Editing a helical minibinder against a Streptomyces arabinose-binding domain protein

The starting design was an 89-residue minibinder that lay with its third and fourth helices against the target, an alpha-L-arabinofuranosidase B arabinose-binding domain-containing protein from Streptomyces.

Target: MVEMVNLQSFNRQDMYIQSHNFEGELNPFDPNRKSRFVFQVERGNAFDGTETAPTVRFKSVRLDEGNFYLRHRNFRLYLEAWNPPAPVDGFLDDSLYFLRGGKAGNVDAGWVSLQSFNFRDRWIRHRDYHVYVESLGVNPASAKEDATFKMVPTSWFFLEP

Starting design: MIKLPVEKMSGEEIMEAIKSILEIGAKSKEEVAKLYSSGLLKEIAMAGVAHLKKTNDEKDKEIVDEFMDLVNDPIMYKKLMKFLDKYGQ

Modelled complex:
């Protein structure tokens, strides 16, 4: 079974991560642009320096053979295609995130935070409706909440007319 | 619909094809769905993405982004049918 999710913001619960012009943004769900908001979750495990811990990648449902993933580049989140054999820019590590208990909220309610695999002090977070991979010391007043999301199950039926 | 020689088309020709298909889709998603089974939409989308990697043009990004919205409706329907065939027994 393919696990598909929307990525709901903790502190803007009417808003979700989408790709807009191939950049990560935080916006209300748009039913005319559903595929921008739906990600297939690819789960794995990786060594975090102390133990093996759960990881995720977020593959876009857009153009399956395109292999579009959420990845950081210059510490902003982008939707980019993985085109082997030349991922010379660290794509595999840039698209990989540790799935952690939320920096805010209650993990029992499903709130999680997404730590960069290759930049361990940085987290997927929103700021000014853009999505970054930043340390929580950047604009710290709401950083923990900004870095907290829920992976809300969704179905393929929301992509049909 | 005309079969396009996508692998021989310039980036400008690819962008014009995308714009033309977007115009068709604005009037009828059924007509775009007919292109779905030929694989043409997929070829054009991949060529559009390749064009963006070379030019990084903001207008072109927006056009390809809209095209991806249009293309994914029939692709997601096809994925659903494949899923139901596999697990619908």
């Amino acid at each position: 079974m393919v696990e598909m999710v929307n990525l709901q913001s903790f502190n803007r619960q009417d808003m979700y991560i989408q790709s807009h012009n191939f950049e990560g943004e935080l916006n209300p769900f748009d039913p005319n642009r559903k595929s921008r908001f739906v990600f297939q979750v690819e789960r794995g495990n990786a060594f975090d320096g102390t133990e093996t811990a759960p990881t995720v990648r977020f593959k876009s449902v857009r153009l399956d053979e395109g292999n579009f993933y959420l990845r950081h580049r210059n510490f902003r989140l982008y939707l980019e295609a993985w085109n082997p054999p030349a991922p010379v820019d660290g794509f595999l590590d840039d698209s990989l995130y540790f799935l952690r208990g939320g920096k805010a909220g209650n993990v029992d309610a499903g709130w999680v935070s997404l730590q960069s695999f290759n930049f361990r002090d940085r987290w997927i977070r929103h700021r000014d409706y853009h999505v970054y991979v930043e340390s929580l010391g950047v604009n710290p007043a709401s950083a923990k909440e900004d870095a907290t999301f829920k992976m809300v199950p969704t179905s393929w039926f929301f992509l049909e007319p | 619909m005309i079969k396009l020689p996508v692998e021989k088309m310039s980036g400008e020709e690819i962008m014009e094809a995308i714009k033309s298909i977007l115009e068709i889709g604005a009037k009828s998603k059924e007509e775009v769905a007919k292109l779905y089974s030929s694989g043409l939409l997929k070829e054009i989308a991949m060529a559009g993405v390749a064009h963006l990697k070379k030019t990084n043009d903001e207008k072109d990004k927006e056009i390809v982004d809209e095209f991806m919205d249009l293309v994914n409706d029939p692709i997601m329907y096809k994925k659903l049918m494949k899923f139901l065939d596999k697990y619908g027994q």

Helix 3 of the binder rested on the target's Phe22, Leu63 and Phe68, while helix 4 touched the same patch and reached the target's Arg33, Arg36 and Arg62. All structures and outcomes here were computed, not measured. Each design was made from, and compared with, the best so far, called the parent sequence.

With V64K + D73G, the binder's predicted association with the target deteriorated sharply, and no reliable pose emerged. Val64 had rested on the target's Phe22, whereas Asp73 had no consistent contact. Lysine may suit that aromatic surface poorly, and glycine may loosen helix 4, but the two effects could not be separated.

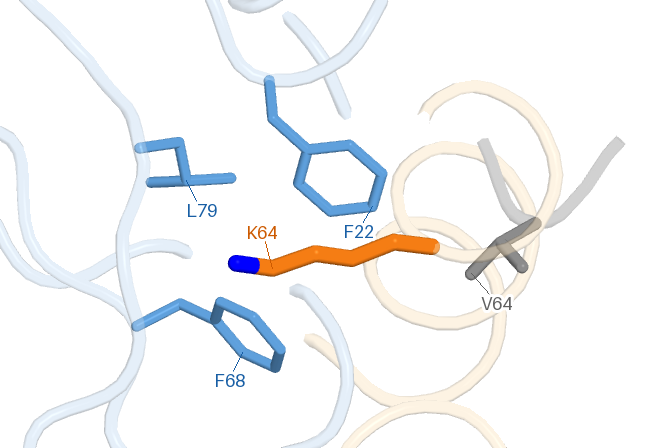
V64K laid onto the parent's pose near target Phe22, Phe68 and Leu79, with the old side chain gray, the new one orange and target residues blue. Here and below, any dashes link polar atoms that lie close in one sampled model; some don't hold up in repeat predictions, and the text doesn't count them.

The K34E variant was predicted to associate about as readily as the parent sequence. Neither lysine nor glutamate at this helix 2 position engaged the target, which probably explains why the charge reversal was tolerated.

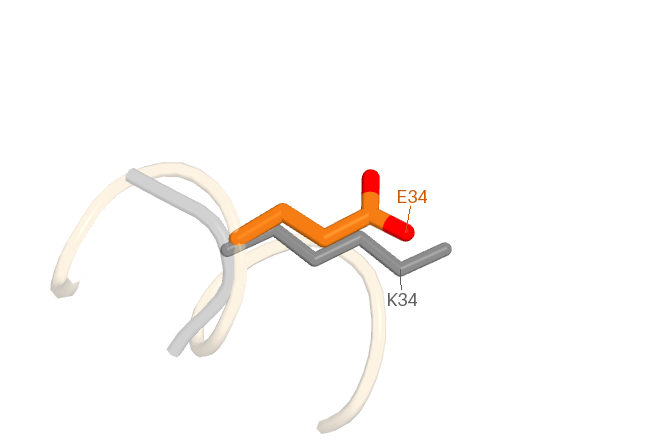
K34E, with no target residue near enough to draw.

The sequence containing L80A bound with essentially unchanged tightness in the model. Leu80, in helix 4, had no persistent target contact to lose, and alanine made none.

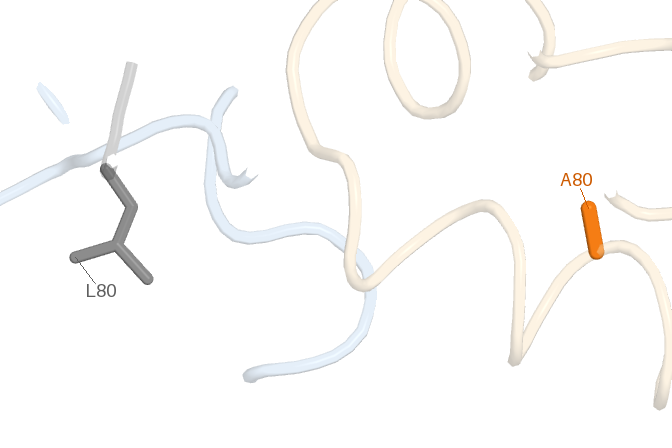
L80A, with the old binder laid onto the new pose and no target residue nearby.

L52M + K53L, both in helix 3, yielded a predicted binder equivalent to the parent sequence. Methionine took over leucine's contact with the target's Phe22, one flexible hydrophobic chain replacing another hydrophobe. Lys53 had only grazed the target's Ala81 and Asn83, and leucine there made no lasting contact.

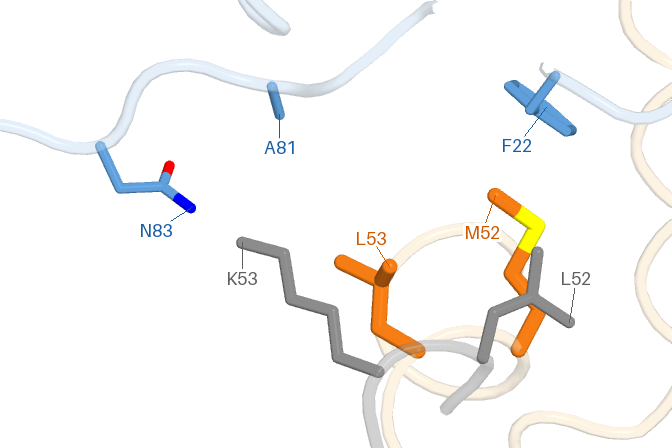
L52M + K53L beside target Phe22, Ala81 and Asn83.

E62S + M76T was expected to leave binding much as it was. Serine brushed the target's Asn21 as lightly as glutamate had, and neither residue at binder position 76 held a contact. The pose shifted, bringing the binder's Lys61 against the target's Phe22 and taking its Asn72 off the target's Ser35.

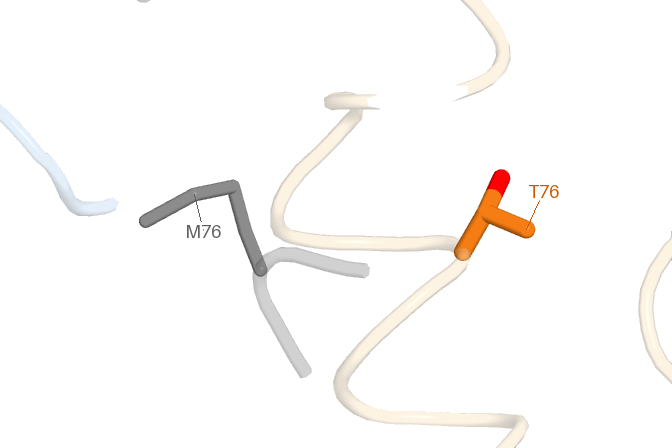
M76T, with the old binder laid onto the new pose and no target residue in range.

Carrying L80F + F83E, the binder was predicted to be about as strong as the parent sequence. Neither helix 4 position engaged the target before or after, so adding one aromatic ring and removing another apparently mattered little.

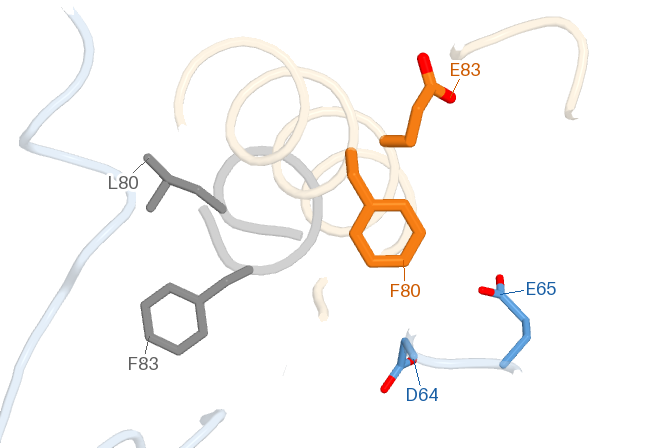
L80F + F83E near target Asp64 and Glu65, with the old binder laid onto the new pose.

With N72D, the modelled association improved, and this design became the parent sequence. Asn72 in helix 4 had simply leaned on the target's Ser35 and Arg62. Aspartate kept both contacts and added a salt bridge to Arg62 and hydrogen bonds to Ser35 and the backbone of the target's Leu63. The pose shifted, and the binder's Val71 also met Leu63. A negative charge on a side chain of the same size evidently suited this arginine-rich site.

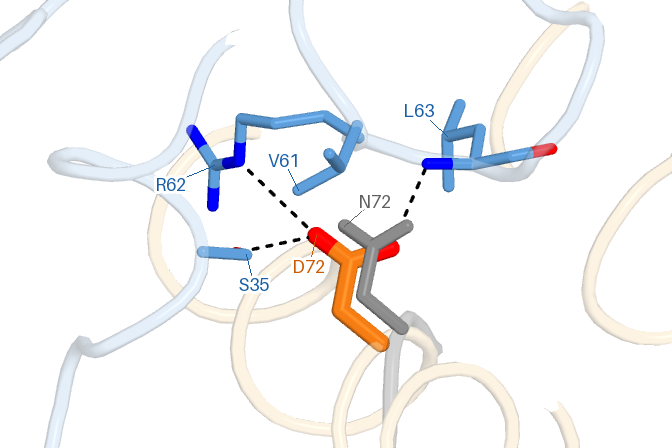
N72D among target Ser35, Val61, Arg62 and Leu63.

The S38T + P74V variant was predicted to associate far more readily, and both edits were carried forward alongside N72D. Neither position held a target contact before or after, and a new contact between the binder's Lys61 and the target's Asn21 had also appeared in neutral designs. The contacts therefore did not explain the gain. Removing a proline may have steadied helix 4, but neither edit was tested alone.

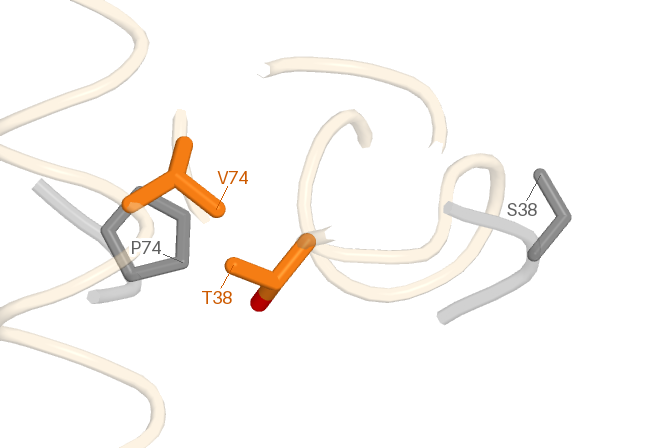
S38T + P74V, with the old binder laid onto the new pose and no target residue close by.

The sequence containing A45N bound far more loosely in the model. Asparagine still touched the target's Leu63, as Ala45 had, but its helix 3 neighbours suffered: Lys42 lost a hydrogen bond to the Leu63 backbone, and Met46 came off the target's Leu63 and Phe68. A larger, polar side chain probably kept the helix from settling on this hydrophobic patch.

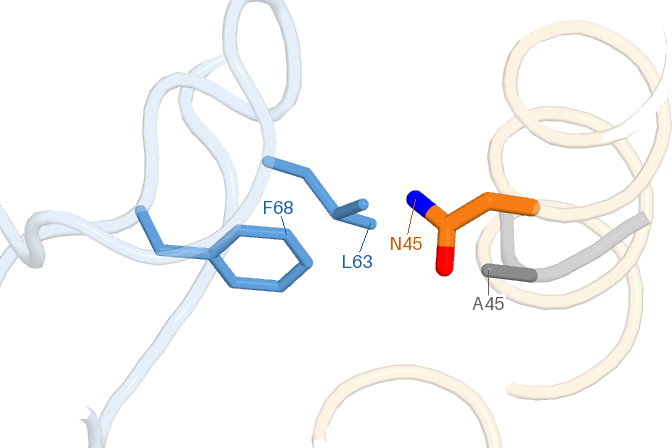
A45N next to target Leu63 and Phe68.

E66Q + D69L yielded a much looser predicted binder, with no dependable pose. In helix 4, Glu66 had only skimmed the target's Arg33 and Arg36, but Asp69 had lain against Arg33 and formed salt bridges with the target's Arg36 and Arg62. Leucine cannot make those bridges, which is the likelier cause, although both edits removed a negative charge.

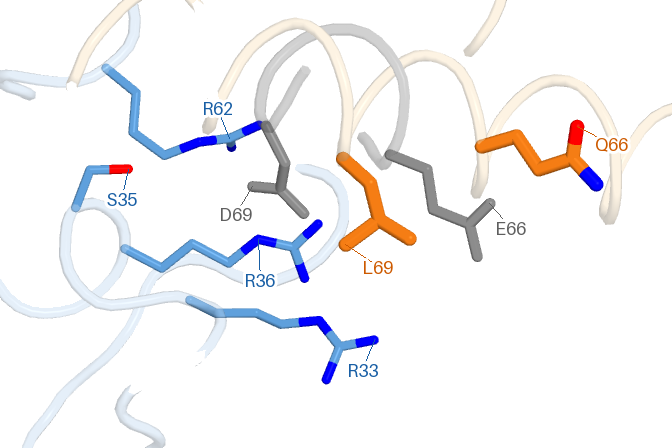
E66Q + D69L with target Arg33, Ser35, Arg36 and Arg62.

D65W + D69Y was expected to weaken binding severely, and the model could not place the binder with confidence. Like Asp69, Asp65 had bridged the target's Arg36 and Arg62. It had also hydrogen-bonded to the backbone of the target's Asn21. Two bulky, uncharged rings would forfeit the salt bridges and probably crowd this polar site.

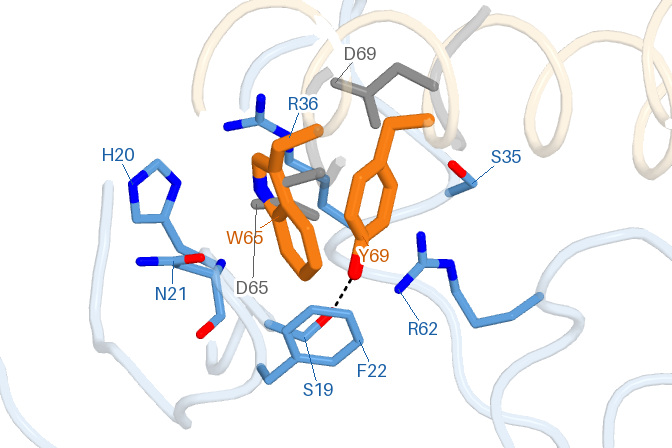
D65W + D69Y with target residues including Asn21, Phe22, Arg36 and Arg62.

Carrying D65K, the binder was predicted to be far weaker than the parent sequence, again without a trustworthy pose. Changing Asp65 alone was thus enough to unsettle the complex. Lysine presumably replaced its attraction to the target's Arg36 and Arg62 with repulsion, and could not accept the hydrogen bond from the target's backbone.

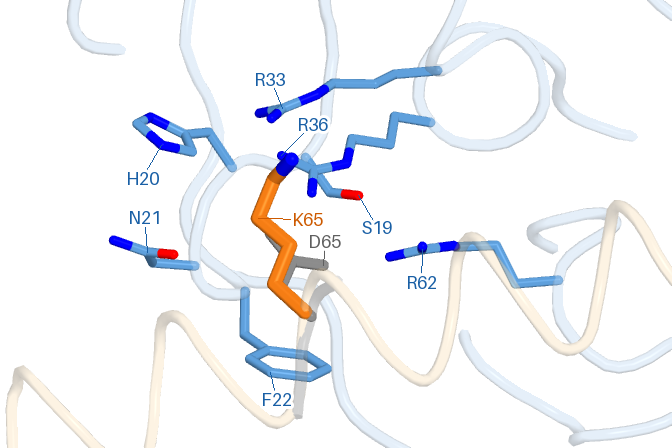
D65K laid onto the parent's pose near target Asn21, Arg33, Arg36 and Arg62.

With D72Q + I75Y, the computed association deteriorated. Glutamine touched the target's Ser35 and Trp156 but lost aspartate's salt bridge to the target's Arg62 and both hydrogen bonds. Ile75, a turn further along helix 4, had rested on the target's Leu63 and Asp64, while tyrosine found no stable contact. The loss fitted the earlier preference for aspartate at binder position 72, though either edit could have contributed.

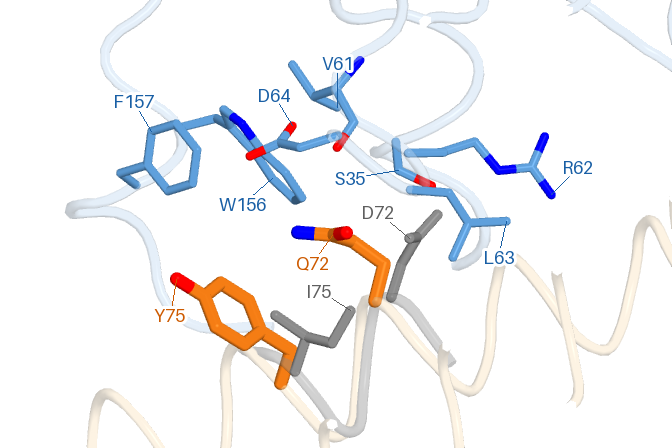
D72Q + I75Y with target residues including Ser35, Arg62, Leu63, Asp64 and Trp156.

The K59D + M68R variant was predicted to associate far less readily than the parent sequence. Binder position 59 stayed clear of the target, but Met68 in helix 4 had nestled among the target's Phe22, Arg62, Leu63 and Phe68. Arginine lost the Phe68 contact and brought a positive charge close to Arg62, making it the more plausible cause.

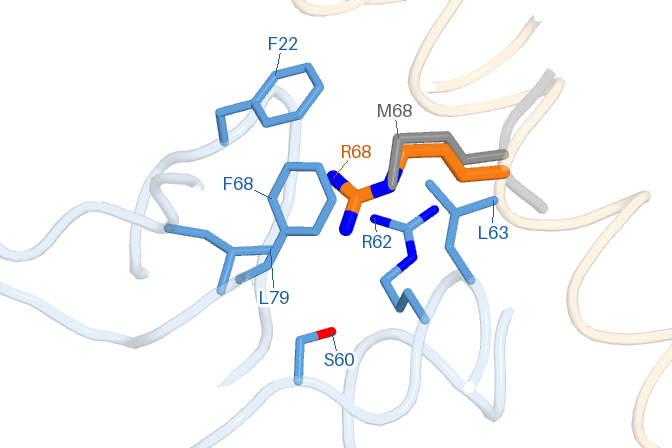
M68R among target residues including Phe22, Arg62, Leu63 and Phe68.

The sequence containing M76I bound about as tightly as the parent sequence in the model. Unlike in the starting design, the binder's Met76 now lay against the target's Trp156 and Phe157. Isoleucine kept both contacts, suggesting that either hydrophobic chain could cover these rings.

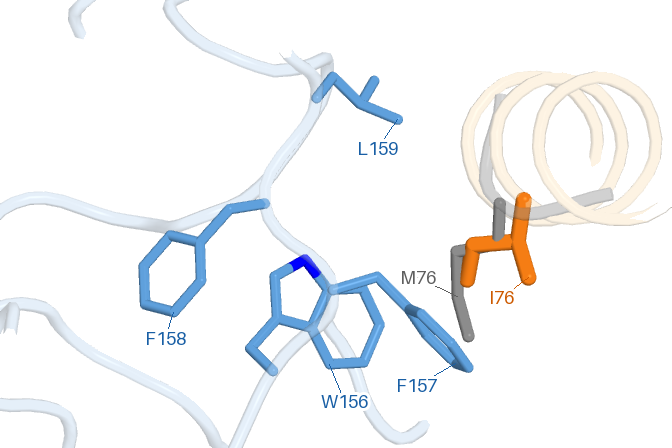
M76I beside target Trp156, Phe157, Phe158 and Leu159.

A45E yielded a far looser predicted binder. Glutamate still met the target's Leu63, but the binder's Met46 lost the target's Leu63 and Phe68, and its Val49 lost the target's Phe22. As with asparagine, extra bulk and polarity seemed to disturb the seating of helix 3.

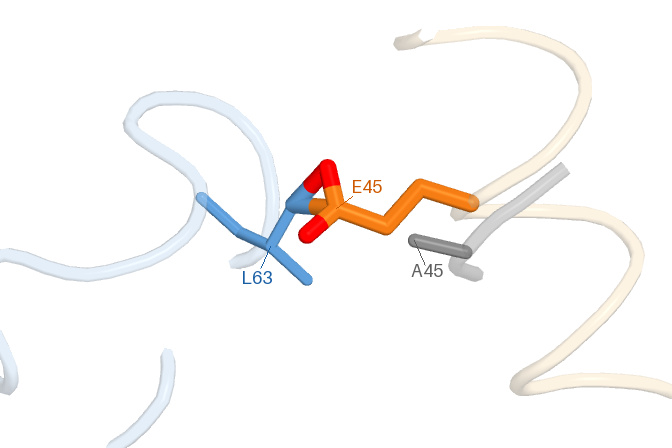
A45E against target Leu63.

E62Q + M68E was expected to weaken binding greatly, and gave no convincing pose. The binder's Glu62 had only brushed the target's Asn21, and serine had been tolerated there earlier, so suspicion fell on the loss of Met68 from among the target's Phe22, Leu63 and Phe68. Designs with either charge at binder position 68 had now fared poorly, suggesting a need for hydrophobic packing, though each carried a second edit.

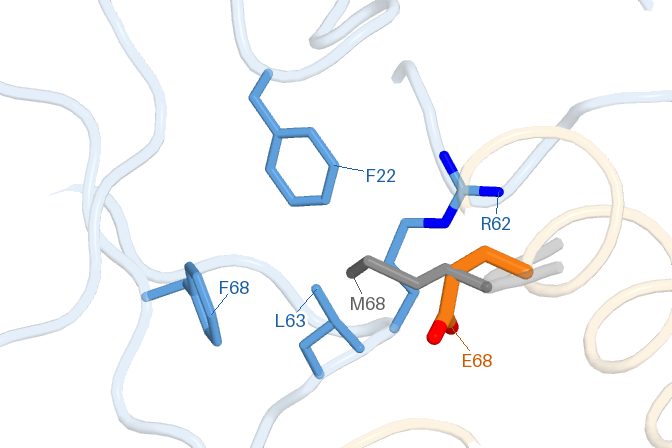
M68E among target Phe22, Arg62, Leu63 and Phe68.

Carrying K53T, the binder was predicted to be much the same as the parent sequence. Lys53 had made only glancing contact with the target's Asn83, and threonine, like leucine before it, gave this up at no evident cost.

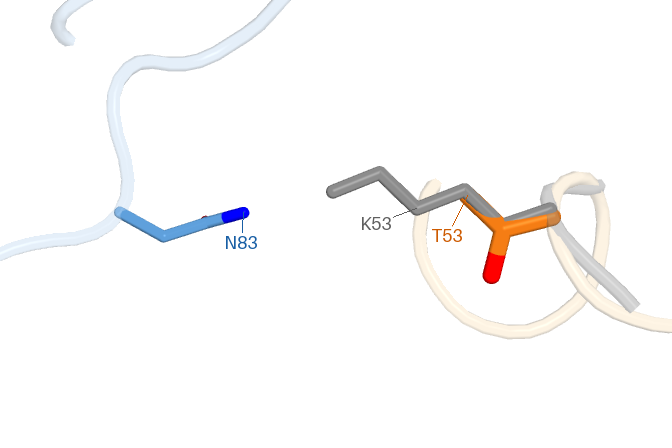
K53T near target Asn83.

The best design overall carried S38T + N72D + P74V. It had a confidently modelled interface and was predicted to bind far better than the starting design.

Final design: MIKLPVEKMSGEEIMEAIKSILEIGAKSKEEVAKLYSTGLLKEIAMAGVAHLKKTNDEKDKEIVDEFMDLVDDVIMYKKLMKFLDKYGQ

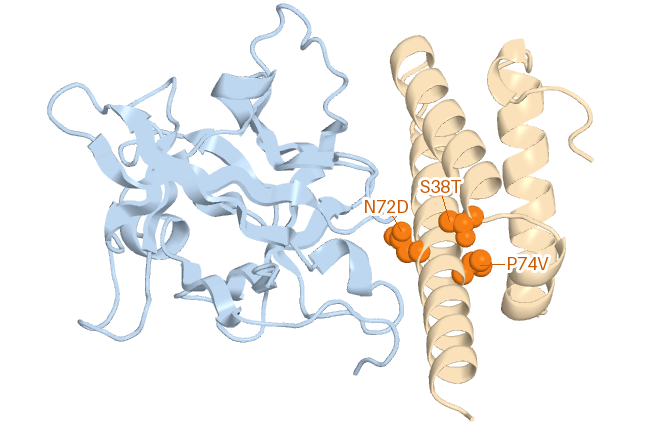
The final complex, with the target pale blue, the binder pale orange and side chains that differ from the start as orange spheres.

The predictions favored a binder that met this target with acidic and hydrophobic side chains next to each other. On helix 4, aspartates at binder positions 65, 69 and 72 all paired with the target's Arg62, and the first two also with its Arg36. Designs that replaced them with neutral, aromatic or positive residues lost predicted binding. The target's Phe22, Leu63 and Phe68 were best covered by nonpolar binder residues: Met68 at the centre, surrounded by Met46, Val49, Leu52, Val64, Val71 and Ile75, with a small alanine at position 45. Methionine or isoleucine at binder position 76 served for the target's Trp156 and Phe157.

Away from the interface, the predictions favored Thr38 and Val74 as a pair, while binder positions 34 and 53 tolerated the changes tried. The main things to avoid were charge at binder positions 64 and 68, larger polar residues at 45, and any loss of the acids facing the target's arginines.